The target is thymidylate kinase from an unclassified Helicobacter.

Target sequence: MTYCVLEGIDCVGKSTQIGLLKKALDSKKITFISEPDSSPLGPMIRKEIESNLDHKTMFLLFLASRAALFNELRLQNPKFVISDRSLVSGVAYSDLDLECALELNLFATSGILPTKVVLLEISKDALSIRLKAKKQDGIEAKGLEYLLSVQTRLKSTLGLLEKKGVLVKSIDASKSIDSIHNDIKDFFDL

Starting binder sequence: MNIYKAVLEAIAAIFGFMKKKSEDEEKKKELDRLIDESEELANGNPTKSDYDEIEKKLDKVMK

Structure prediction before any mutation:
Amino acid sequence: MTYCVLEGIDCVGKSTQIGLLKKALDSKKITFISEPDSSPLGPMIRKEIESNLDHKTMFLLFLASRAALFNELRLQNPKFVISDRSLVSGVAYSDLDLECALELNLFATSGILPTKVVLLEISKDALSIRLKAKKQDGIEAKGLEYLLSVQTRLKSTLGLLEKKGVLVKSIDASKSIDSIHNDIKDFFDL
Amino acid sequence: MNIYKAVLEAIAAIFGFMKKKSEDEEKKKELDRLIDESEELANGNPTKSDYDEIEKKLDKVMK
């Protein structure tokens, strides 16, 4: 299974890029998934993201969701998967030590790792502008700093995955939509 | 689906992972009991109270 992943914090344009890939690629040859939405537990998790569940409970829910999704993927046995988020997000959003979180997530996927990961990376200034455009109420500094801290954890997690043979590319989310699209296709060999 | 069922299934898997890594026979026995308890609760109709009790045991064994 070729397993390609698009990662990034909110507001980096992941959904736009997934949409472009779906338009450009034959859905009979490419299986598109997203976490948590493609999991049998996805609808439940979406409801709980809006609640005040603690980080440990949310981490455990995502592990169960990931295990259920990967059980279905093994049965389907797709040849080429493009995923919006992965265990990389699961590790990055946790409060756990990165290596501990990675071991638990690898247990959930039965040792399955991405073949390739693209990280859409964004600067503090660019993220601030995008967050203001999304909400007219203004943006709390705590929300901006939290998202940037998650991006740092995404990068560190990908560093651990590179040591395990995962191919990783960071792309500046401030580049044009078409430039990012072409860079992703080139890196995924599409 | 009951949210506590999904979380208890995940905790049972974590106890199983810890058992595989442990060399302590007493800890392995404790983890076996915790796996069985968590799975039995998950297969029933678990409540928040069921989750809270197992979560406390998870915290204890992870330290």

All structures and binding changes described here are predictions from a computational model, not experimental observations.

## Variant 1: K5T+V7L

Against the target, the K5T+V7L variant is predicted to perform worse than the reference, the best design so far, which here is the starting binder. In the binder's first helix, Lys5 loses its charge and Val7 grows into a longer hydrophobic residue. Neither design docks reliably, so contacts cannot explain the difference.

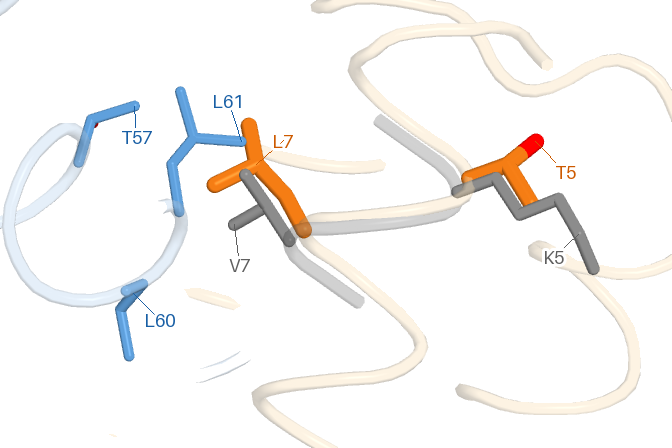
V7L and K5T near target Thr57, Leu60 and Leu61, with old side chains gray, new ones orange and target residues blue. Here and below, any dashes link polar atoms that lie close in one sampled model; the text counts only contacts that most of the models share.

## Variant 2: E9Q+E23T

With E9Q+E23T, predicted binding holds about level. Both changes remove a negative charge from the binder, one in the first helix and one in a loop. The binder's placement is still uncertain, and the starting design remains the reference.

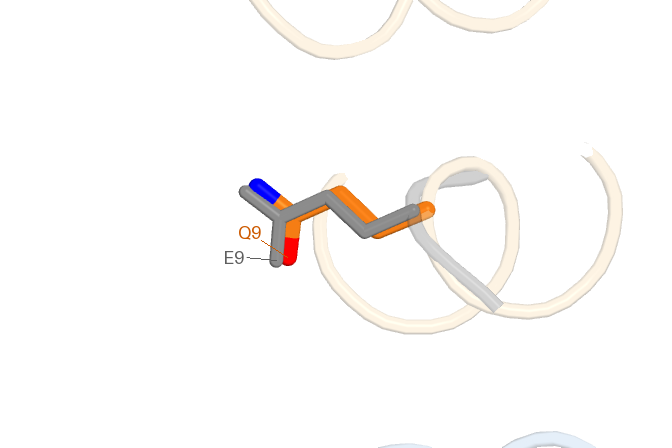
E9Q, with no target residue close enough to be drawn.

## Variant 3: I3A+L58H

In the I3A+L58H variant, the modelled interaction with the target weakens. Binder Ile3, in the first helix, shrinks to a methyl group, and Leu58, in the third, becomes polar. Losing hydrophobic surface could hurt either folding or binding, but without a trustworthy docking we cannot tell which.

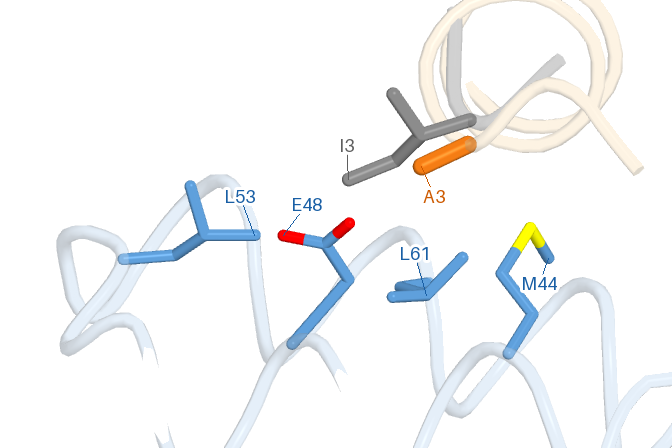
I3A beside target Met44, Glu48, Leu53 and Leu61.

## Variant 4: V7S+Y51M

The V7S+Y51M variant is expected to perform worse than the reference. The binder gains a small polar residue in its first helix and trades an aromatic ring for a flexible chain in its third. No dependable binding position emerges, leaving the cause open.

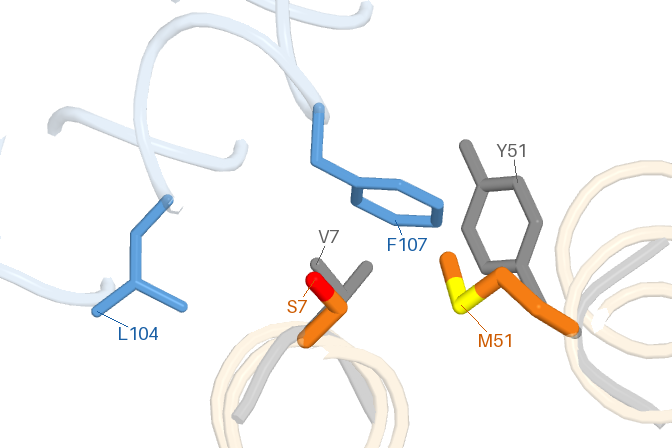
V7S and Y51M, with the old binder laid onto the new pose and target Leu104 and Phe107 drawn.

## Variant 5: F17A+Y51F

For F17A+Y51F, computed binding worsens. The binder loses the ring of Phe17 in its first helix and the hydroxyl of Tyr51 in its third. The complex is again too uncertain to trace this to a contact, and the starting design stays the reference.

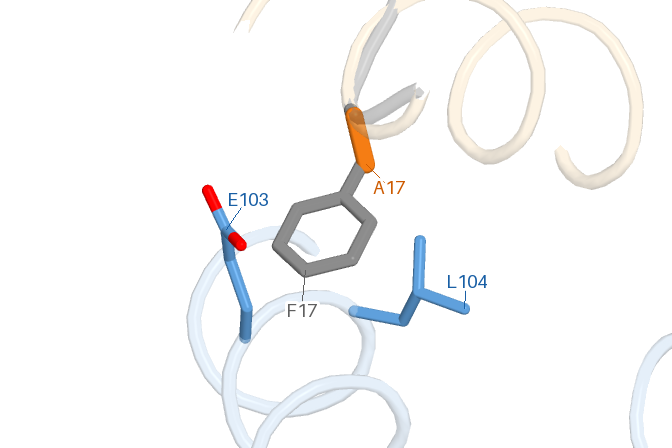
F17A, with the old binder laid onto the new pose and target Glu103 and Leu104 drawn.

## Variant 6: A6V+E55S

In the A6V+E55S variant, the predicted interaction is greatly strengthened. Where the placement was uncertain before, there are now definite contacts. Binder Val6, in the first helix, rests against target Met44 and Leu61. Binder Ser55, in the third helix, hydrogen-bonds to target Lys56, including through the backbone.

Valine plausibly fills hydrophobic space that alanine cannot reach, while the short serine may allow a close approach to the lysine. Because the changes come together, neither can take sole credit. Both are carried forward in the new reference.

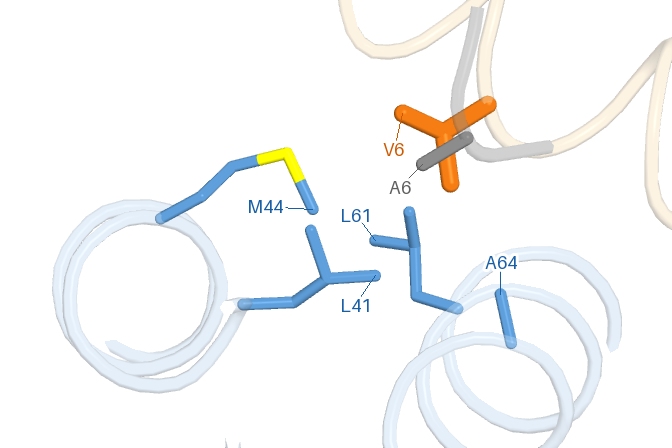
A6V among target Leu41, Met44, Leu61 and Ala64.

## Variant 7: A10T+E39I

Against the target, the A10T+E39I variant is predicted to outperform the reference. In the binder's first helix, Ala10 only grazes target Leu60, whereas Thr10 sits against both Leu60 and Leu63. Binder Met1 also gains contact with target Leu41.

Threonine is polar, but its branch carries a methyl group that can meet leucines. Binder position 39, in the second helix, has no lasting target contact before or after, though it could act indirectly. The reference now carries A6V+A10T+E39I+E55S.

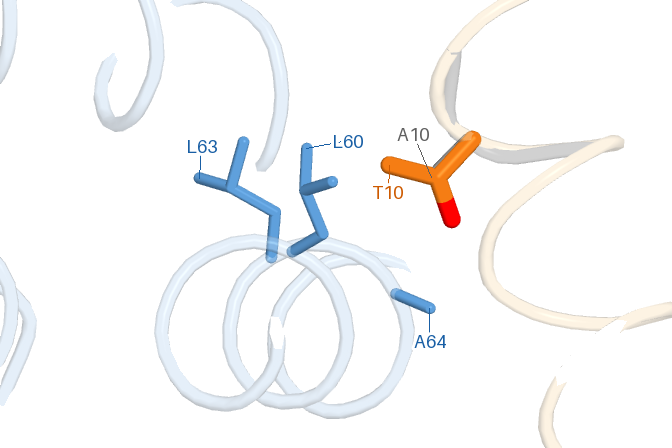
A10T beside target Leu60, Leu63 and Ala64.

## Variant 8: S55F+M62I

With S55F+M62I, modelled binding worsens sharply. Binder Phe55 lies against target Lys56 and Leu60, but serine's hydrogen bonds to Lys56 are gone. Farther along the third helix, binder Met62 brushes target Cys100 and Leu104, while Ile62 makes firmer contact with Cys100 alone. The added hydrophobic contact seems a poor exchange for the hydrogen bonds, although M62I may share the blame.

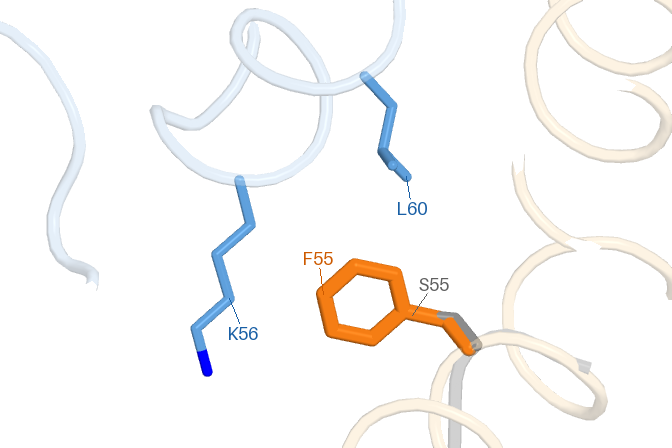
S55F beside target Lys56 and Leu60.

## Variant 9: I3Y+V6Q

In the I3Y+V6Q variant, the computed interaction weakens. Binder Ile3 touches target Met44 and Glu48; the larger Tyr3 keeps Glu48 but leaves Met44 for Leu53, Thr57 and Leu61. Binder Gln6 retains target Met44 and loses Leu61, and binder Met1 comes away from target Leu41 and Met44. The ring may displace this end of the helix, or the polar amide may suit the hydrophobic patch poorly.

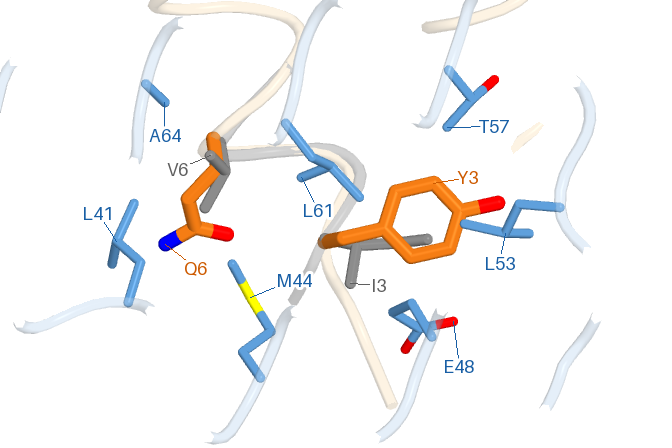
I3Y and V6Q with target Leu41, Met44, Glu48, Leu53, Thr57, Leu61 and Ala64.

## Variant 10: V7W+Y51Q

The V7W+Y51Q variant is predicted to perform far worse than the reference. Binder Val7 nestles against target Leu60 and Leu61, whereas Trp7 meets Thr57 and Leu60. Binder Gln51 preserves tyrosine's hydrogen bond to target Thr57 but loses the ring's packing against Thr57 and Leu60.

Binder Thr10 also loses target Leu63, and binder Ser55 its backbone hydrogen bond to target Lys56. These wider losses suggest that the helices sit differently, perhaps because tryptophan is too bulky.

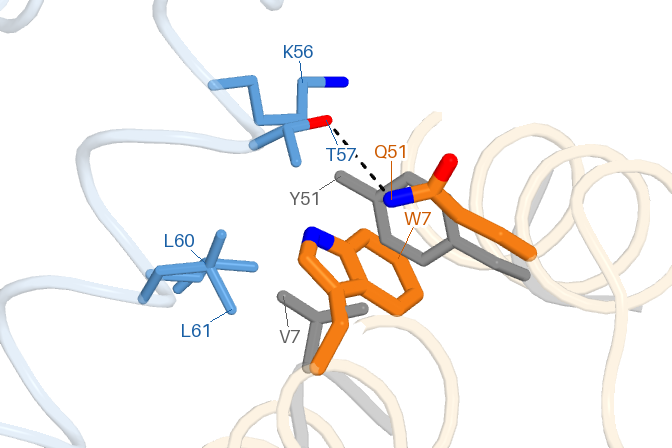
V7W and Y51Q near target Lys56, Thr57, Leu60 and Leu61.

## Variant 11: V7A+Y51W

For V7A+Y51W, expected binding drops steeply. Binder Ala7 loses target Leu60 and only skims Leu61. Binder Trp51 still hydrogen-bonds to target Thr57 and touches Leu60, but no longer packs against Thr57, and binder Thr10 again loses target Leu63.

Taken with variant 10, this suggests that keeping the Thr57 hydrogen bond is not enough. The fit around the leucines probably matters too, though neither variant separates position 7 from position 51.

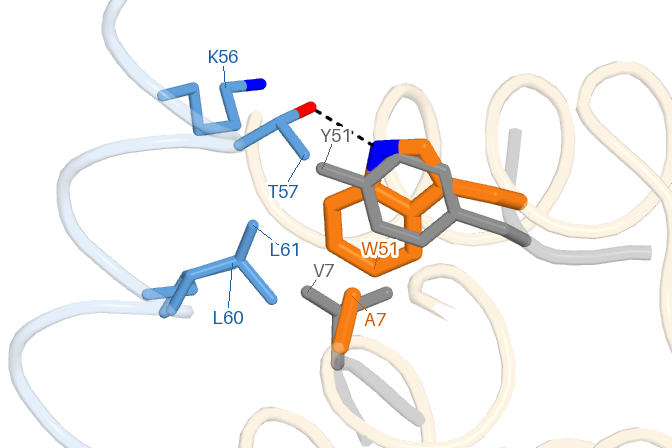
Y51W and V7A near target Lys56, Thr57, Leu60 and Leu61.

## Variant 12: T10L+F17L

In the T10L+F17L variant, the predicted interaction is much weaker. Binder Leu10 keeps threonine's contacts with target Leu60 and Leu63 and adds Ala64. Two turns along the helix, binder Phe17 spans target Glu103, Leu104 and Phe107, but Leu17 reaches only Phe107. Losing the broad aromatic surface is a likely cost, although the larger residue at position 10 could also crowd the interface.

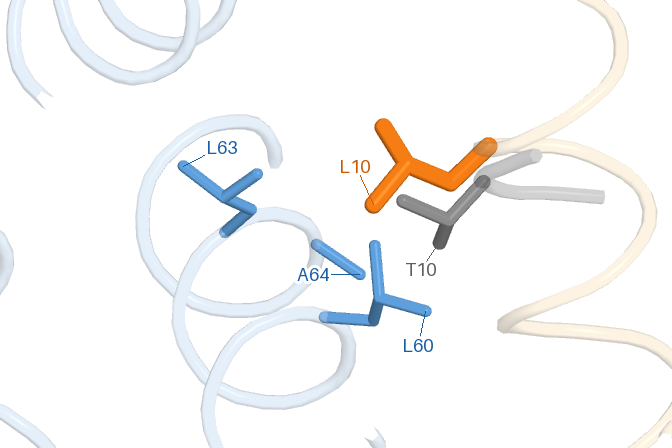
T10L beside target Leu60, Leu63 and Ala64.

## Variant 13: K21I+D59E

Against the target, the K21I+D59E variant is modelled as far worse than the reference. Binder Lys21, in the first helix, forms a salt bridge with target Glu103, which the uncharged Ile21 merely grazes. In the third helix, binder Glu59 keeps aspartate's salt bridge to target Lys56 and also lies against it, yet binder Ser55 loses its backbone hydrogen bond there. Both the missing charge pair and an altered geometry around Lys56 may contribute.

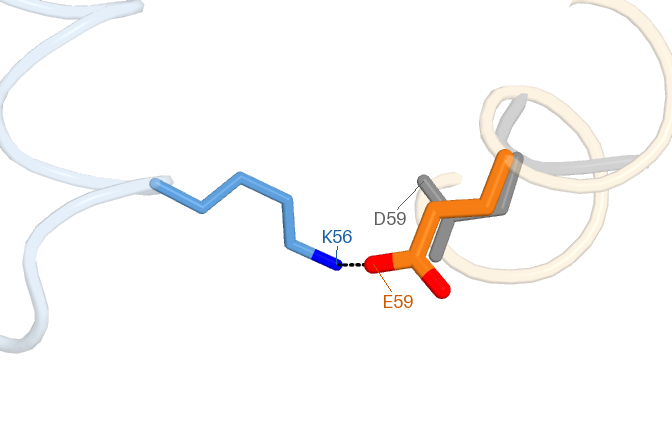
D59E beside target Lys56.

## Variant 14: I3V+S55A

With I3V+S55A, computed binding worsens. Binder Val3 retains isoleucine's contacts with target Met44 and Glu48 and adds Leu61. Binder Ala55 makes only glancing contact with target Lys56, with no hydrogen bonds. Since position 3 loses no partner, the missing serine hydroxyl is the likelier cause, consistent with the loss of the same bonds in variant 8.

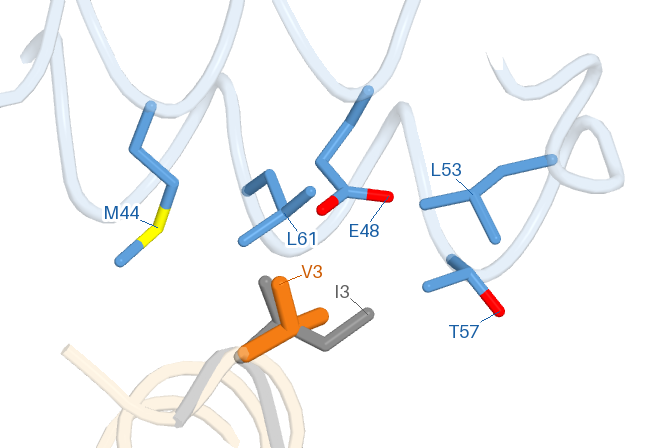
I3V among target Met44, Glu48, Leu53, Thr57 and Leu61.

## Variant 15: V7L+K29A

In the V7L+K29A variant, the predicted interaction is preserved. Binder Leu7 keeps target Leu60 and Leu61 and extends to Thr57, while binder Val6 loses target Leu61 and binder Thr10 loses target Leu63. The gain and losses may roughly cancel. Binder position 29, in the second helix, makes no persistent target contact either way.

V7L also appears in variant 1, but with a different partner change and no reliable docking, so the two outcomes need not agree. The reference is unchanged.

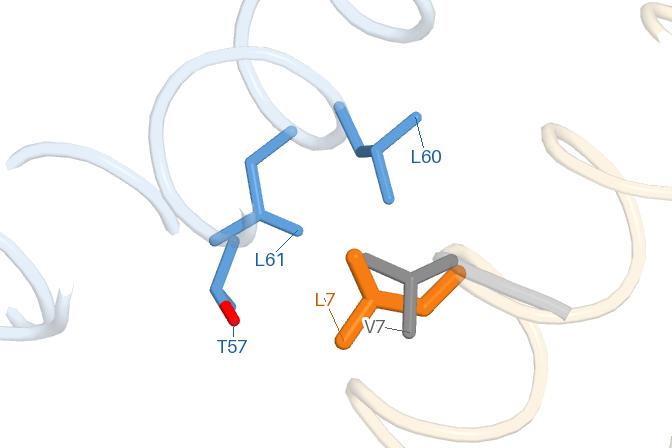
V7L beside target Thr57, Leu60 and Leu61.

## Variant 16: M1N+I3T

The M1N+I3T variant is expected to perform on par with the reference. At the binder's N-terminal tip, Asn1 keeps target Met44 but gives up Leu41. Binder Thr3 trades target Met44 for Leu61, stays against Glu48 and now hydrogen-bonds to it. That bond may offset the lost hydrophobic contact, suggesting that this edge tolerates polar residues. Neither change is carried forward.

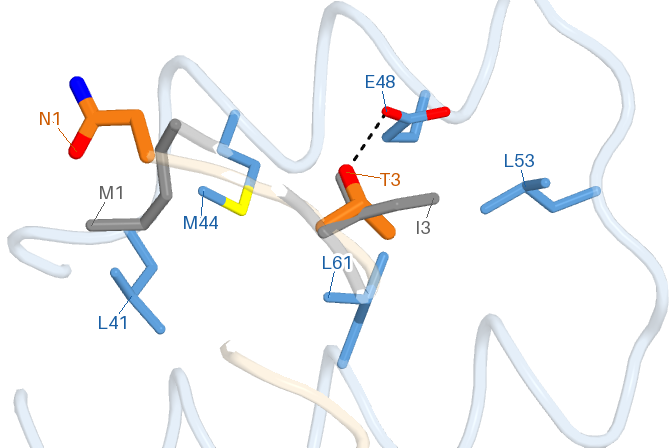
I3T and M1N near target Leu41, Met44, Glu48, Leu53 and Leu61.

## Variant 17: I3V+D59M

For I3V+D59M, modelled binding falls sharply. Binder Val3 touches target Glu48 and Leu61 but loses Met44. Binder Met59 cannot form aspartate's salt bridge and only brushes target Lys56 and Leu96, while binder Ser55 again loses its backbone hydrogen bond.

That bond disappears with both glutamate and methionine at position 59, so aspartate's short length may matter as well as its charge. I3V is never tested alone and could also contribute.

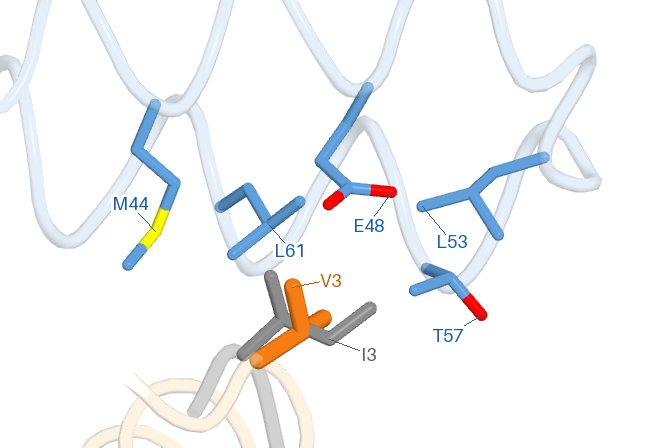
I3V with target Met44, Glu48, Leu53, Thr57 and Leu61.

## Variant 18: V7I+K21M

In the V7I+K21M variant, the predicted interaction weakens. Binder Ile7 keeps target Leu60 and Leu61, but binder Val6 loses Leu61 and Thr10 loses target Leu63. Binder Met21 gives up the salt bridge and makes no lasting target contact. The same losses at positions 6 and 10 are tolerated in variant 15, which points toward the missing bridge to target Glu103 as the likelier cost.

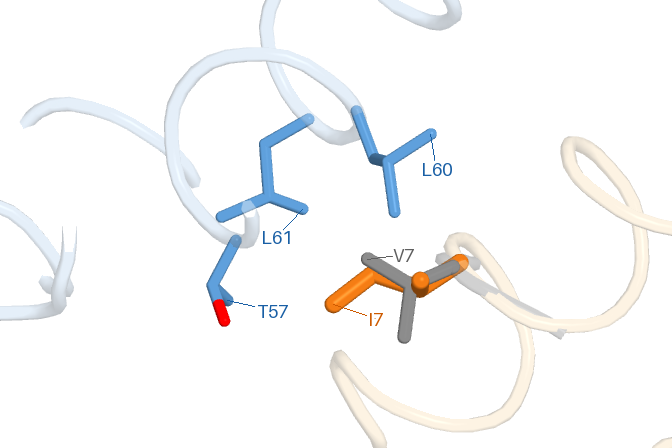
V7I beside target Thr57, Leu60 and Leu61.

## The final design

The best design overall is variant 7, carrying A6V+A10T+E39I+E55S. It is predicted to bind far better than the starting design, with a confidently modelled interface.

Final binder sequence: MNIYKVVLETIAAIFGFMKKKSEDEEKKKELDRLIDESIELANGNPTKSDYDEISKKLDKVMK

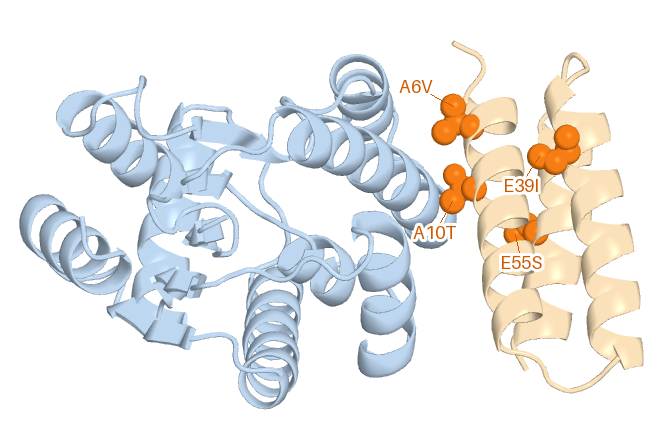
The whole final complex, with the target pale blue, the binder pale orange and side chains that differ from the start as orange spheres.

## What this target wants

The predictions favor a mostly hydrophobic first helix laid across the target's helices. Compact, branched side chains at binder positions 6, 7 and 10 cover target Met44, Leu60, Leu61 and Leu63, with leucine also tolerated at position 7. Binder Ile11, Ala13 and Ile14, never varied here, touch target Leu60, Phe107 and Leu104 respectively, and a broad ring at position 17 spans target Glu103, Leu104 and Phe107. Binder positions 1 and 3 appear more forgiving.

Polar anchors complete the modelled interface: binder Lys21 pairs with target Glu103, binder Ser55 and Asp59 hold target Lys56, and binder Tyr51 offers a hydrogen bond to target Thr57 and a ring against Thr57 and Leu60.

Although these lessons all come from paired changes, the predictions argue against making the anchors hydrophobic, lengthening Asp59, replacing the rings at positions 17 and 51, or putting very small or very bulky residues at position 7. They favor side chains that fit while leaving their neighbours' contacts intact.